Engineer: The target is an HMA domain-containing protein from Bacteroidota, possibly just one domain of it.

Target sequence: MEALEVKNVKCGGCVDAIKNGLAELDGIDVKNIDIPTGKLEFESNGTTPLDKVKEKLDNLGYPANS

Starting minibinder sequence: SLSLPSPAEVAALEASLAELVEKGKLDAARNLMENFIRDMEADEATGTLVNSFFRLHRAGVLGERKEPFMEVVSEVVKAKRAAA

Predicted complex (target, then binder):
């Protein structure tokens, strides 16, 4: 189980947008997105490196911290 | 002013975007999205446009222009947040 803190997750549509965007990445399975904290939890089989997950999030408008 | 689009307004946006992207008019699609979100809060604007993008993708209407259109969507949402 891996986790990232993502910015700007303040509305119901934000959760759907992140899920849909990350579903395009190979080997990434989103498990939870917590709106109050911005905590994104996901499983990775290692096919898509963390840097690519962060890049995707940035392009969707939900950049990850650090 | 606060502005929340109705489901009908979002559907009309998506229909217009589908036509513009099919014709390769990505600059017009950019302008349409910018105008649509002008009075929206940045978080709502981001969710609206990204979700509309994925609905269009699932409808099969973006074709080879999916990636260039996503780049335009990304630029629009990033600019909106930078202006907030």
């Amino acid at each position: 189980m891996e986790a990232l803190e993502v910015k700007n997750v303040k509305c119901g549509g934000c959760v759907d947008a992140i899920k849909n965007g990350l579903a395009e990445l190979d080997g990434i399975d989103v498990k939870n997105i917590d709106i109050p904290t911005g905590k994104l939890e996901f499983e990775s089989n290692g096919t898509t490196p963390l840097d690519k997950v962060k890049e995707k999030l940035d392009n969707l408008g939900y950049p990850a911290n650090s | 002013s606060l502005s929340l689009p109705s489901p009908a307004e979002v559907a009309a946006l998506e229909a217009s975007l589908a036509e513009l992207v099919e014709k390769g008019k990505l600059d017009a699609a950019r302008n349409l999205m910018e105008n649509f979100i002008r009075d929206m809060e940045a978080d709502e604007a981001t969710g609206t446009l990204v979700n509309s993008f994925f609905r269009l993708h699932r409808a099969g209407v973006l074709g080879e222009r999916k990636e260039p259109f996503m780049e335009v969507v990304s630029e629009v949402v990033k600019a909106k947040r930078a202006a907030a």

Analyst: All the structures and outcomes we discuss are computed predictions, not laboratory measurements.

Engineer: What happens with Glu44Lys in binder helix 3 together with Val77Ile in helix 4?

Analyst: That variant is a poorer predicted binder, so the starting design remains our template, the best design so far. Glu44 only grazes target Cys11, and Val77 lightly brushes target Leu60 and Gly61. The variant cannot be placed reliably on the target, and neither replacement can be blamed alone.

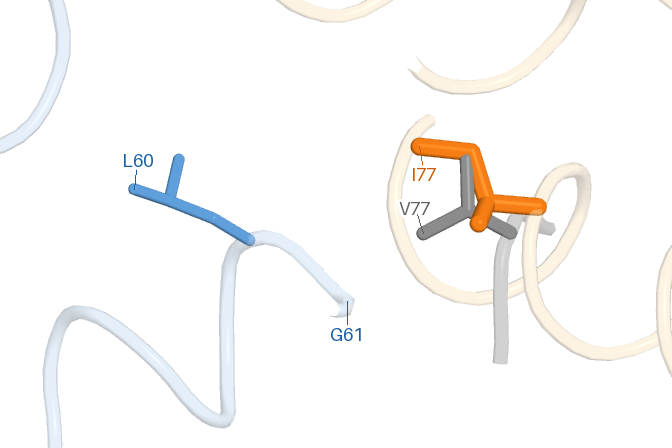
Val77Ile beside target Leu60 and Gly61, with the old side chain in gray, the new one in orange and target residues in blue. Each close-up shows one of several predicted models, with close polar atoms joined by dashes; some don't hold up in repeat predictions, and the text doesn't count them.

Engineer: How about Ser74Leu, in helix 4?

Analyst: It is predicted to bind more weakly and is dropped. Ser74 hydrogen-bonds to the backbone of target Asn59. Leucine is larger and has no hydroxyl, so a lost bond or crowding could be responsible, though its own contacts are uncertain.

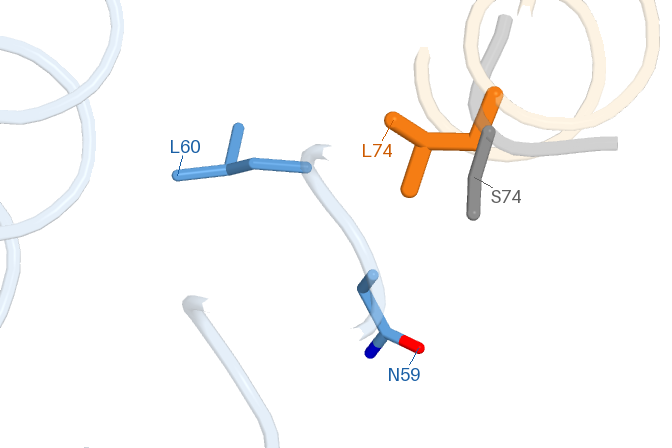
Ser74Leu with target Asn59 and Leu60.

Engineer: And Arg58Thr, in helix 3?

Analyst: That is computed to be unfavorable, so the binder keeps Arg58. The arginine makes only glancing contact with target Asn20, and the threonine variant has no dependable binding arrangement. So faint a contact does not explain the loss.

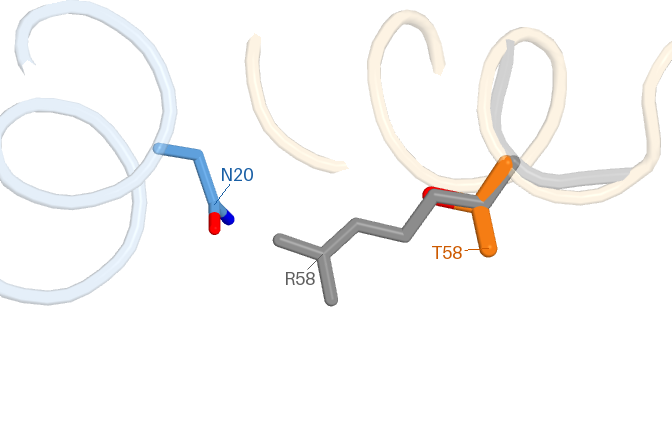
Arg58Thr near target Asn20, with the variant laid onto the template's pose.

Engineer: What does Phe54Ser do in the same helix?

Analyst: It is predicted to be very harmful, and the template stands. The Phe54 ring lies against target Asn20, Gly21, Glu24 and Leu60. Glycine leaves an open patch on a helix that a flat ring can cover, and serine is probably too small and polar to do so. Where this variant would sit is unclear.

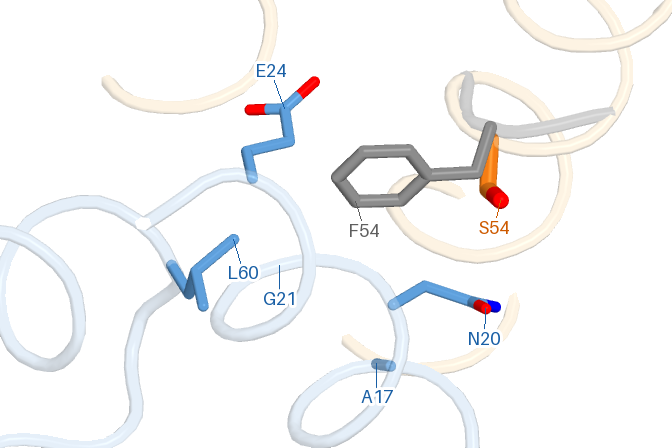
Phe54Ser superimposed on the template's pose, with target Ala17, Asn20, Gly21, Glu24 and Leu60.

Engineer: What about Thr46Val, also in helix 3?

Analyst: It is predicted to be harmless but brings no clear gain, so the template keeps threonine. Both side chains rest against target Tyr62. Valine has nearly the same shape, with a methyl in place of the hydroxyl, which may be why it fits the same spot.

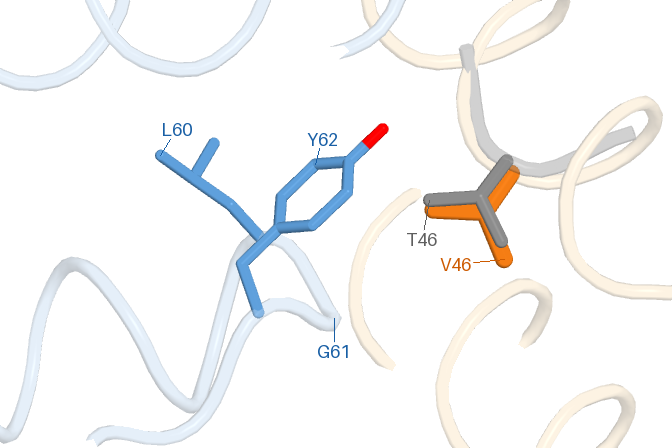
Thr46Val with target Leu60, Gly61 and Tyr62.

Engineer: Suppose the binder takes Leu62Val in a loop and Arg81Trp in helix 4.

Analyst: The result is a better predicted binder and becomes the template. Binder position 62 has no lasting target contact with either residue. Trp81 keeps the arginine's packing against target Asn8 but lacks its hydrogen bond to the target's Gly61 backbone. Elsewhere, binder Met70 now meets target Leu60, while binder Asp43 loses its salt bridge to target Lys10. A broad, rigid ring may suit these target loops, but the gain belongs to the pair of replacements.

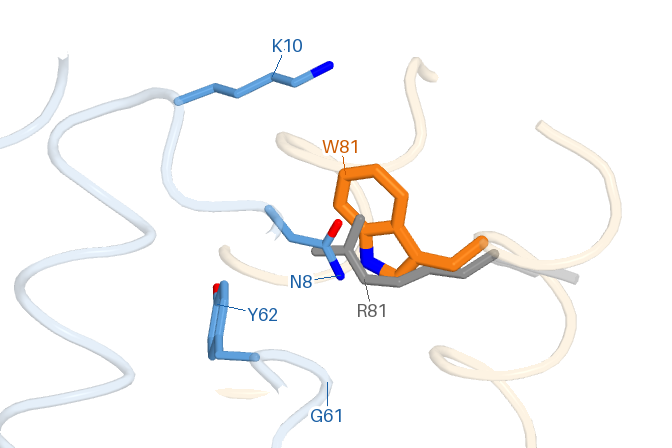
Arg81Trp with target Asn8, Lys10, Gly61 and Tyr62.

Engineer: On that template, how does Phe54Asn fare?

Analyst: It is predicted to bind far more weakly and is set aside. The ring that covers the target helix around Asn20 and Gly21 is gone, and no trustworthy complex emerges. As with serine, a smaller polar side chain seems unable to replace that broad surface.

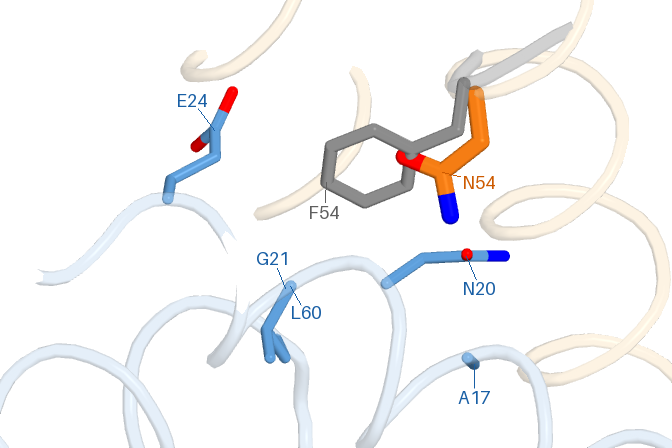
Phe54Asn laid onto the template's pose, among target Ala17, Asn20, Gly21, Glu24 and Leu60.

Engineer: And Ser74Val?

Analyst: It gives a much poorer predicted binder, so serine stays. Valine's side chain cannot make the hydrogen bond to the backbone of target Asn59, and the variant's placement is unresolved. With leucine also unfavorable, the position appears to need a hydroxyl, a small size or both.

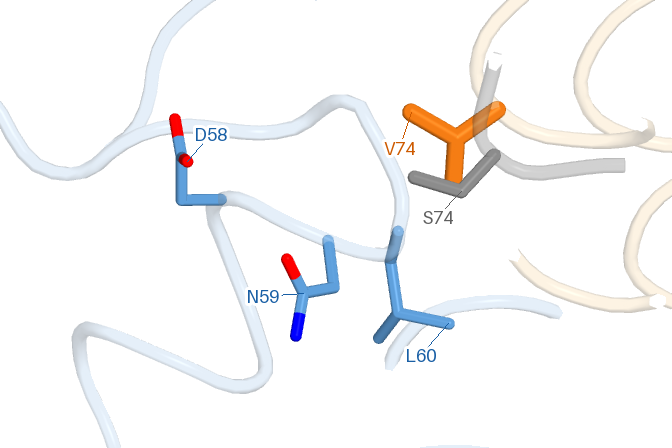
Ser74Val with target Asp58, Asn59 and Leu60.

Engineer: What comes of Asp43Ile, in helix 3?

Analyst: It is computed to be strongly unfavorable and is not kept. Even without its salt bridge, Asp43 lies against target Lys10 in the template. Isoleucine's contacts cannot be read with confidence, but a negative side chain plausibly suits the positive lysine better than a branched hydrocarbon does.

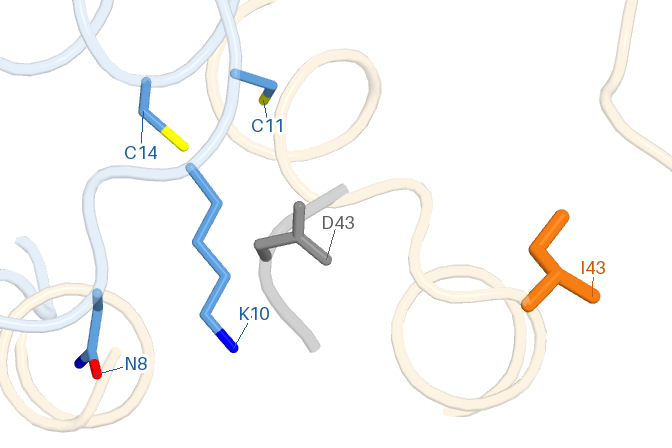
Asp43Ile overlaid on the template's pose, with target Asn8, Lys10, Cys11 and Cys14.

Engineer: How about Val50Trp, further along that helix?

Analyst: This variant is predicted to bind more tightly and is the new template. Val50 touches target Ala17. Trp50 keeps that contact, reaches target Leu60 and hydrogen-bonds to its backbone, which the indole NH makes possible. Binder Lys78 also picks up packing and a hydrogen bond with target Asn59. In exchange, binder Phe54 and Met70 no longer pack against target Leu60, nor binder Asn51 against target Ala17. The tryptophan seems to take over this nonpolar patch from its neighbors.

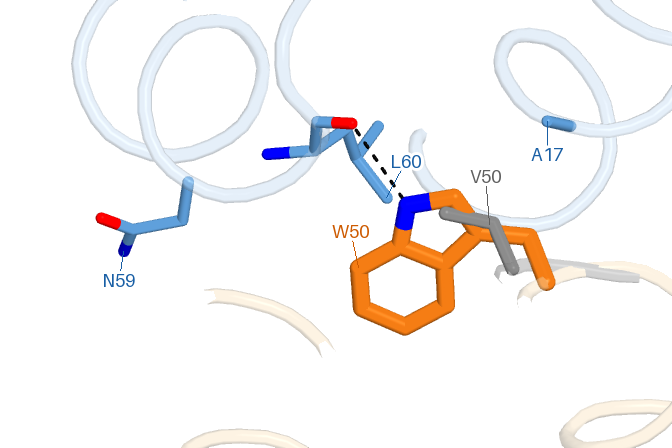
Val50Trp with target Ala17, Asn59 and Leu60.

Engineer: What if helix 4 carries both Lys66Tyr and Lys78Gln?

Analyst: Together they are predicted to be harmful, so both lysines stay. Lys66 forms a salt bridge with target Glu24, whereas Tyr66 offers it packing and a hydrogen bond. Lys78 has a salt bridge to target Asp58 and a hydrogen bond to target Asn59, while Gln78 hardly reaches either. Losing charge pairing with the target's acids is a likely cause, though the two effects cannot be separated.

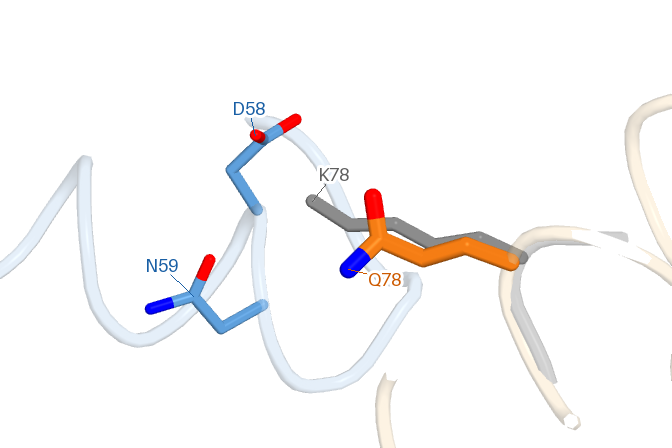
Lys78Gln with target Asp58 and Asn59.

Engineer: What does Trp50Met do?

Analyst: It is predicted to bind much more weakly, and tryptophan is retained. Met50 still touches target Leu60 but loses the bond to its backbone and the packing against target Ala17. Binder Phe54 regains target Leu60, while binder Lys78 stops packing against target Asn59. A flexible chain with no hydrogen-bond donor appears to be a poor substitute for the indole.

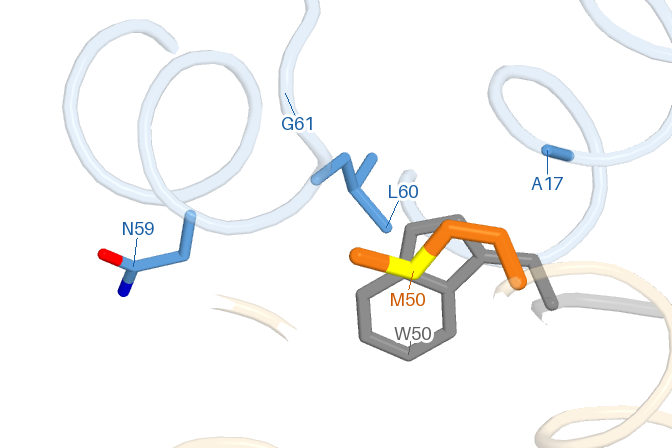
Trp50Met with target Ala17, Asn59, Leu60 and Gly61.

Engineer: How does Thr46Val fare on the present template?

Analyst: Here it is computed to be favorable, and it is carried forward. Valine sits against target Tyr62 just as threonine does, but binder Trp81 now packs against target Gly61 and hydrogen-bonds to its backbone. The same replacement is neutral in the starting design, so its value seems to depend on the changes made since, perhaps the tryptophans.

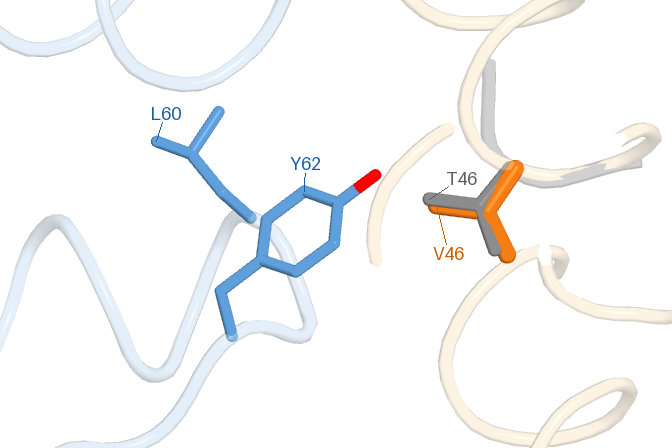
Thr46Val with target Leu60 and Tyr62.

Engineer: And Glu64Lys, in a binder loop?

Analyst: Predicted binding is about the same, and the template keeps glutamate. Neither side chain holds a contact with the target, which may be why reversing the charge matters so little.

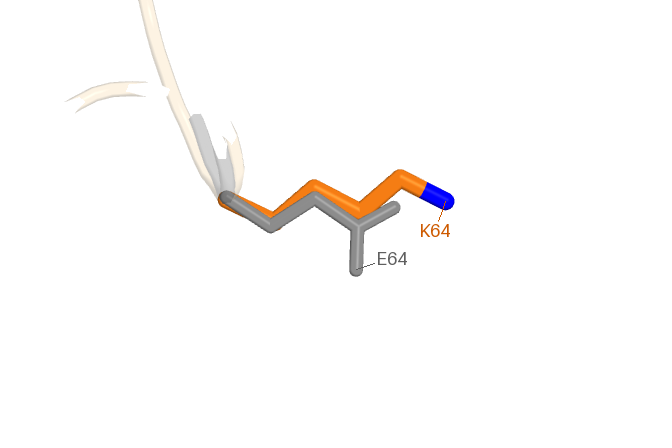
Glu64Lys, with no target residue close enough to draw.

Engineer: What about Leu2Pro, in the loop at the binder's N-terminus?

Analyst: It is predicted to be helpful and joins the template. Neither leucine nor proline engages the target consistently, so the contacts offer no explanation for the gain.

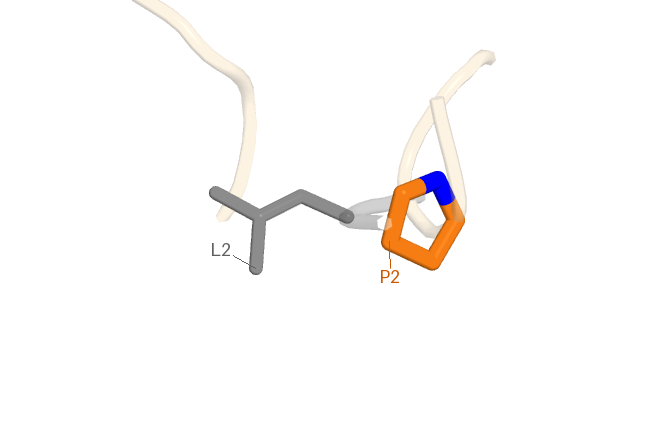
Leu2Pro, with no target residue near enough to be shown.

Engineer: What happens with Asn51Ala, in helix 3?

Analyst: That is a better predicted binder and becomes the template. Asn51 by now only skims target Gly13, Asp16, Ala17 and Asn20, and Ala51 makes no persistent contact. Alanine may help by favoring the helix, or by removing a polar group that has no good partner.

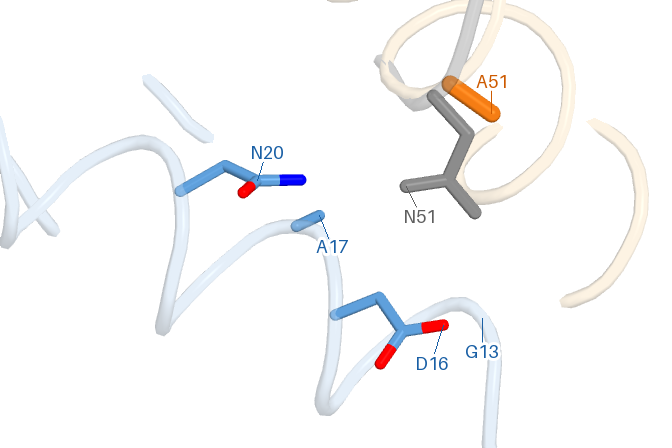
Asn51Ala with target Gly13, Asp16, Ala17 and Asn20.

Engineer: And Phe54Pro?

Analyst: It is computed to be highly unfavorable, so phenylalanine remains. Phe54 covers target Asn20 and Gly21, whereas the proline variant finds no well-defined position on the target. Proline may distort helix 3, but loss of the ring is what it shares with serine and asparagine here.

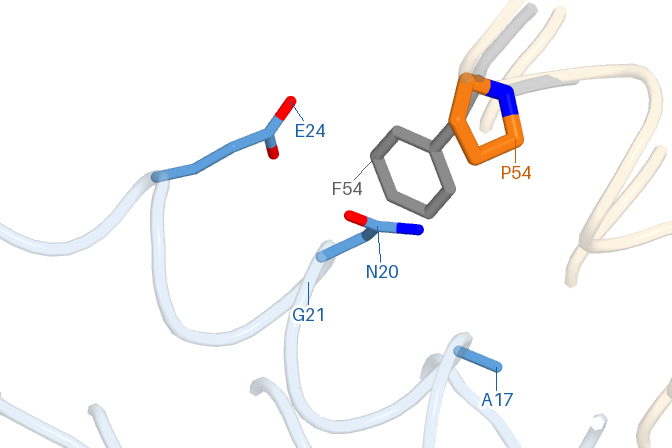
Phe54Pro laid onto the template's pose, with target Ala17, Asn20, Gly21 and Glu24.

Engineer: How does Trp50Leu compare with the template?

Analyst: It is a far poorer predicted binder and is not adopted. Leu50 keeps the packing against target Ala17 and Leu60 and adds target Tyr62, while binder Phe54 again reaches target Leu60. The hydrogen bond to the target's Leu60 backbone is lost, however. Valine, methionine and leucine all lack both that bond and the large ring, suggesting that nonpolar contact alone cannot match tryptophan.

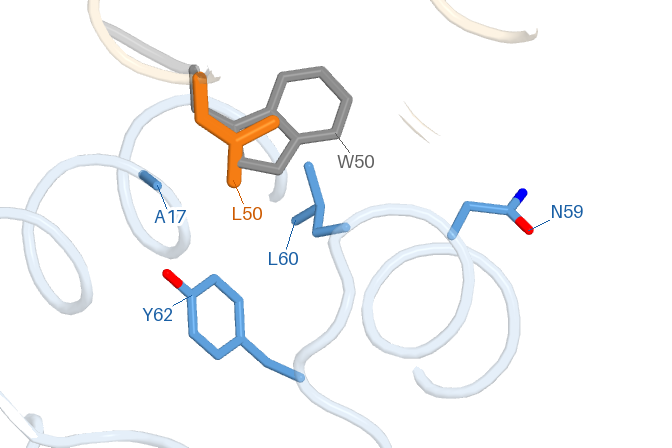
Trp50Leu with target Ala17, Asn59, Leu60 and Tyr62.

Engineer: Which design comes out best overall?

Analyst: The one carrying Leu2Pro, Thr46Val, Val50Trp, Asn51Ala, Leu62Val and Arg81Trp. It is a far better predicted binder than the start, and its interface is modelled with confidence.

Final sequence: SPSLPSPAEVAALEASLAELVEKGKLDAARNLMENFIRDMEADEAVGTLWASFFRLHRAGVVGERKEPFMEVVSEVVKAKWAAA

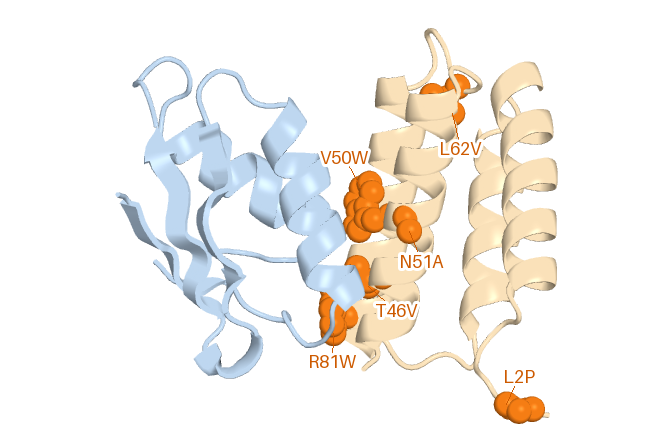
The whole final complex, with the target in pale blue, the binder in pale orange and side chains that differ from the start as orange spheres.

Engineer: So what does this target want from a binder?

Analyst: The predictions favor large aromatic side chains on binder helix 3. Trp50 spans target Ala17 and Leu60 and bonds to the latter's backbone, while Phe54 covers target Asn20 and Gly21. On the same helix, they favor acidic Asp43 beside target Lys10 and compact Val46 against target Tyr62, though valine's advantage appears only in the later template.

On binder helix 4, they favor small, polar Ser74 at the backbone of target Asn59. Lys66 and Lys78, tested only together, supply positive charges for target Glu24 and Asp58. Binder Trp81 lies against target Asn8 and Gly61, although its benefit is never separated from that of Leu62Val. Alanine at binder position 51 and proline at position 2 are also preferred, without any steady target contact.

The changes to avoid in the binder, by these predictions, are trading the ring at 50 or 54 for a smaller side chain, putting a branched hydrophobic residue at 43 or 74, and removing both interface lysines at once.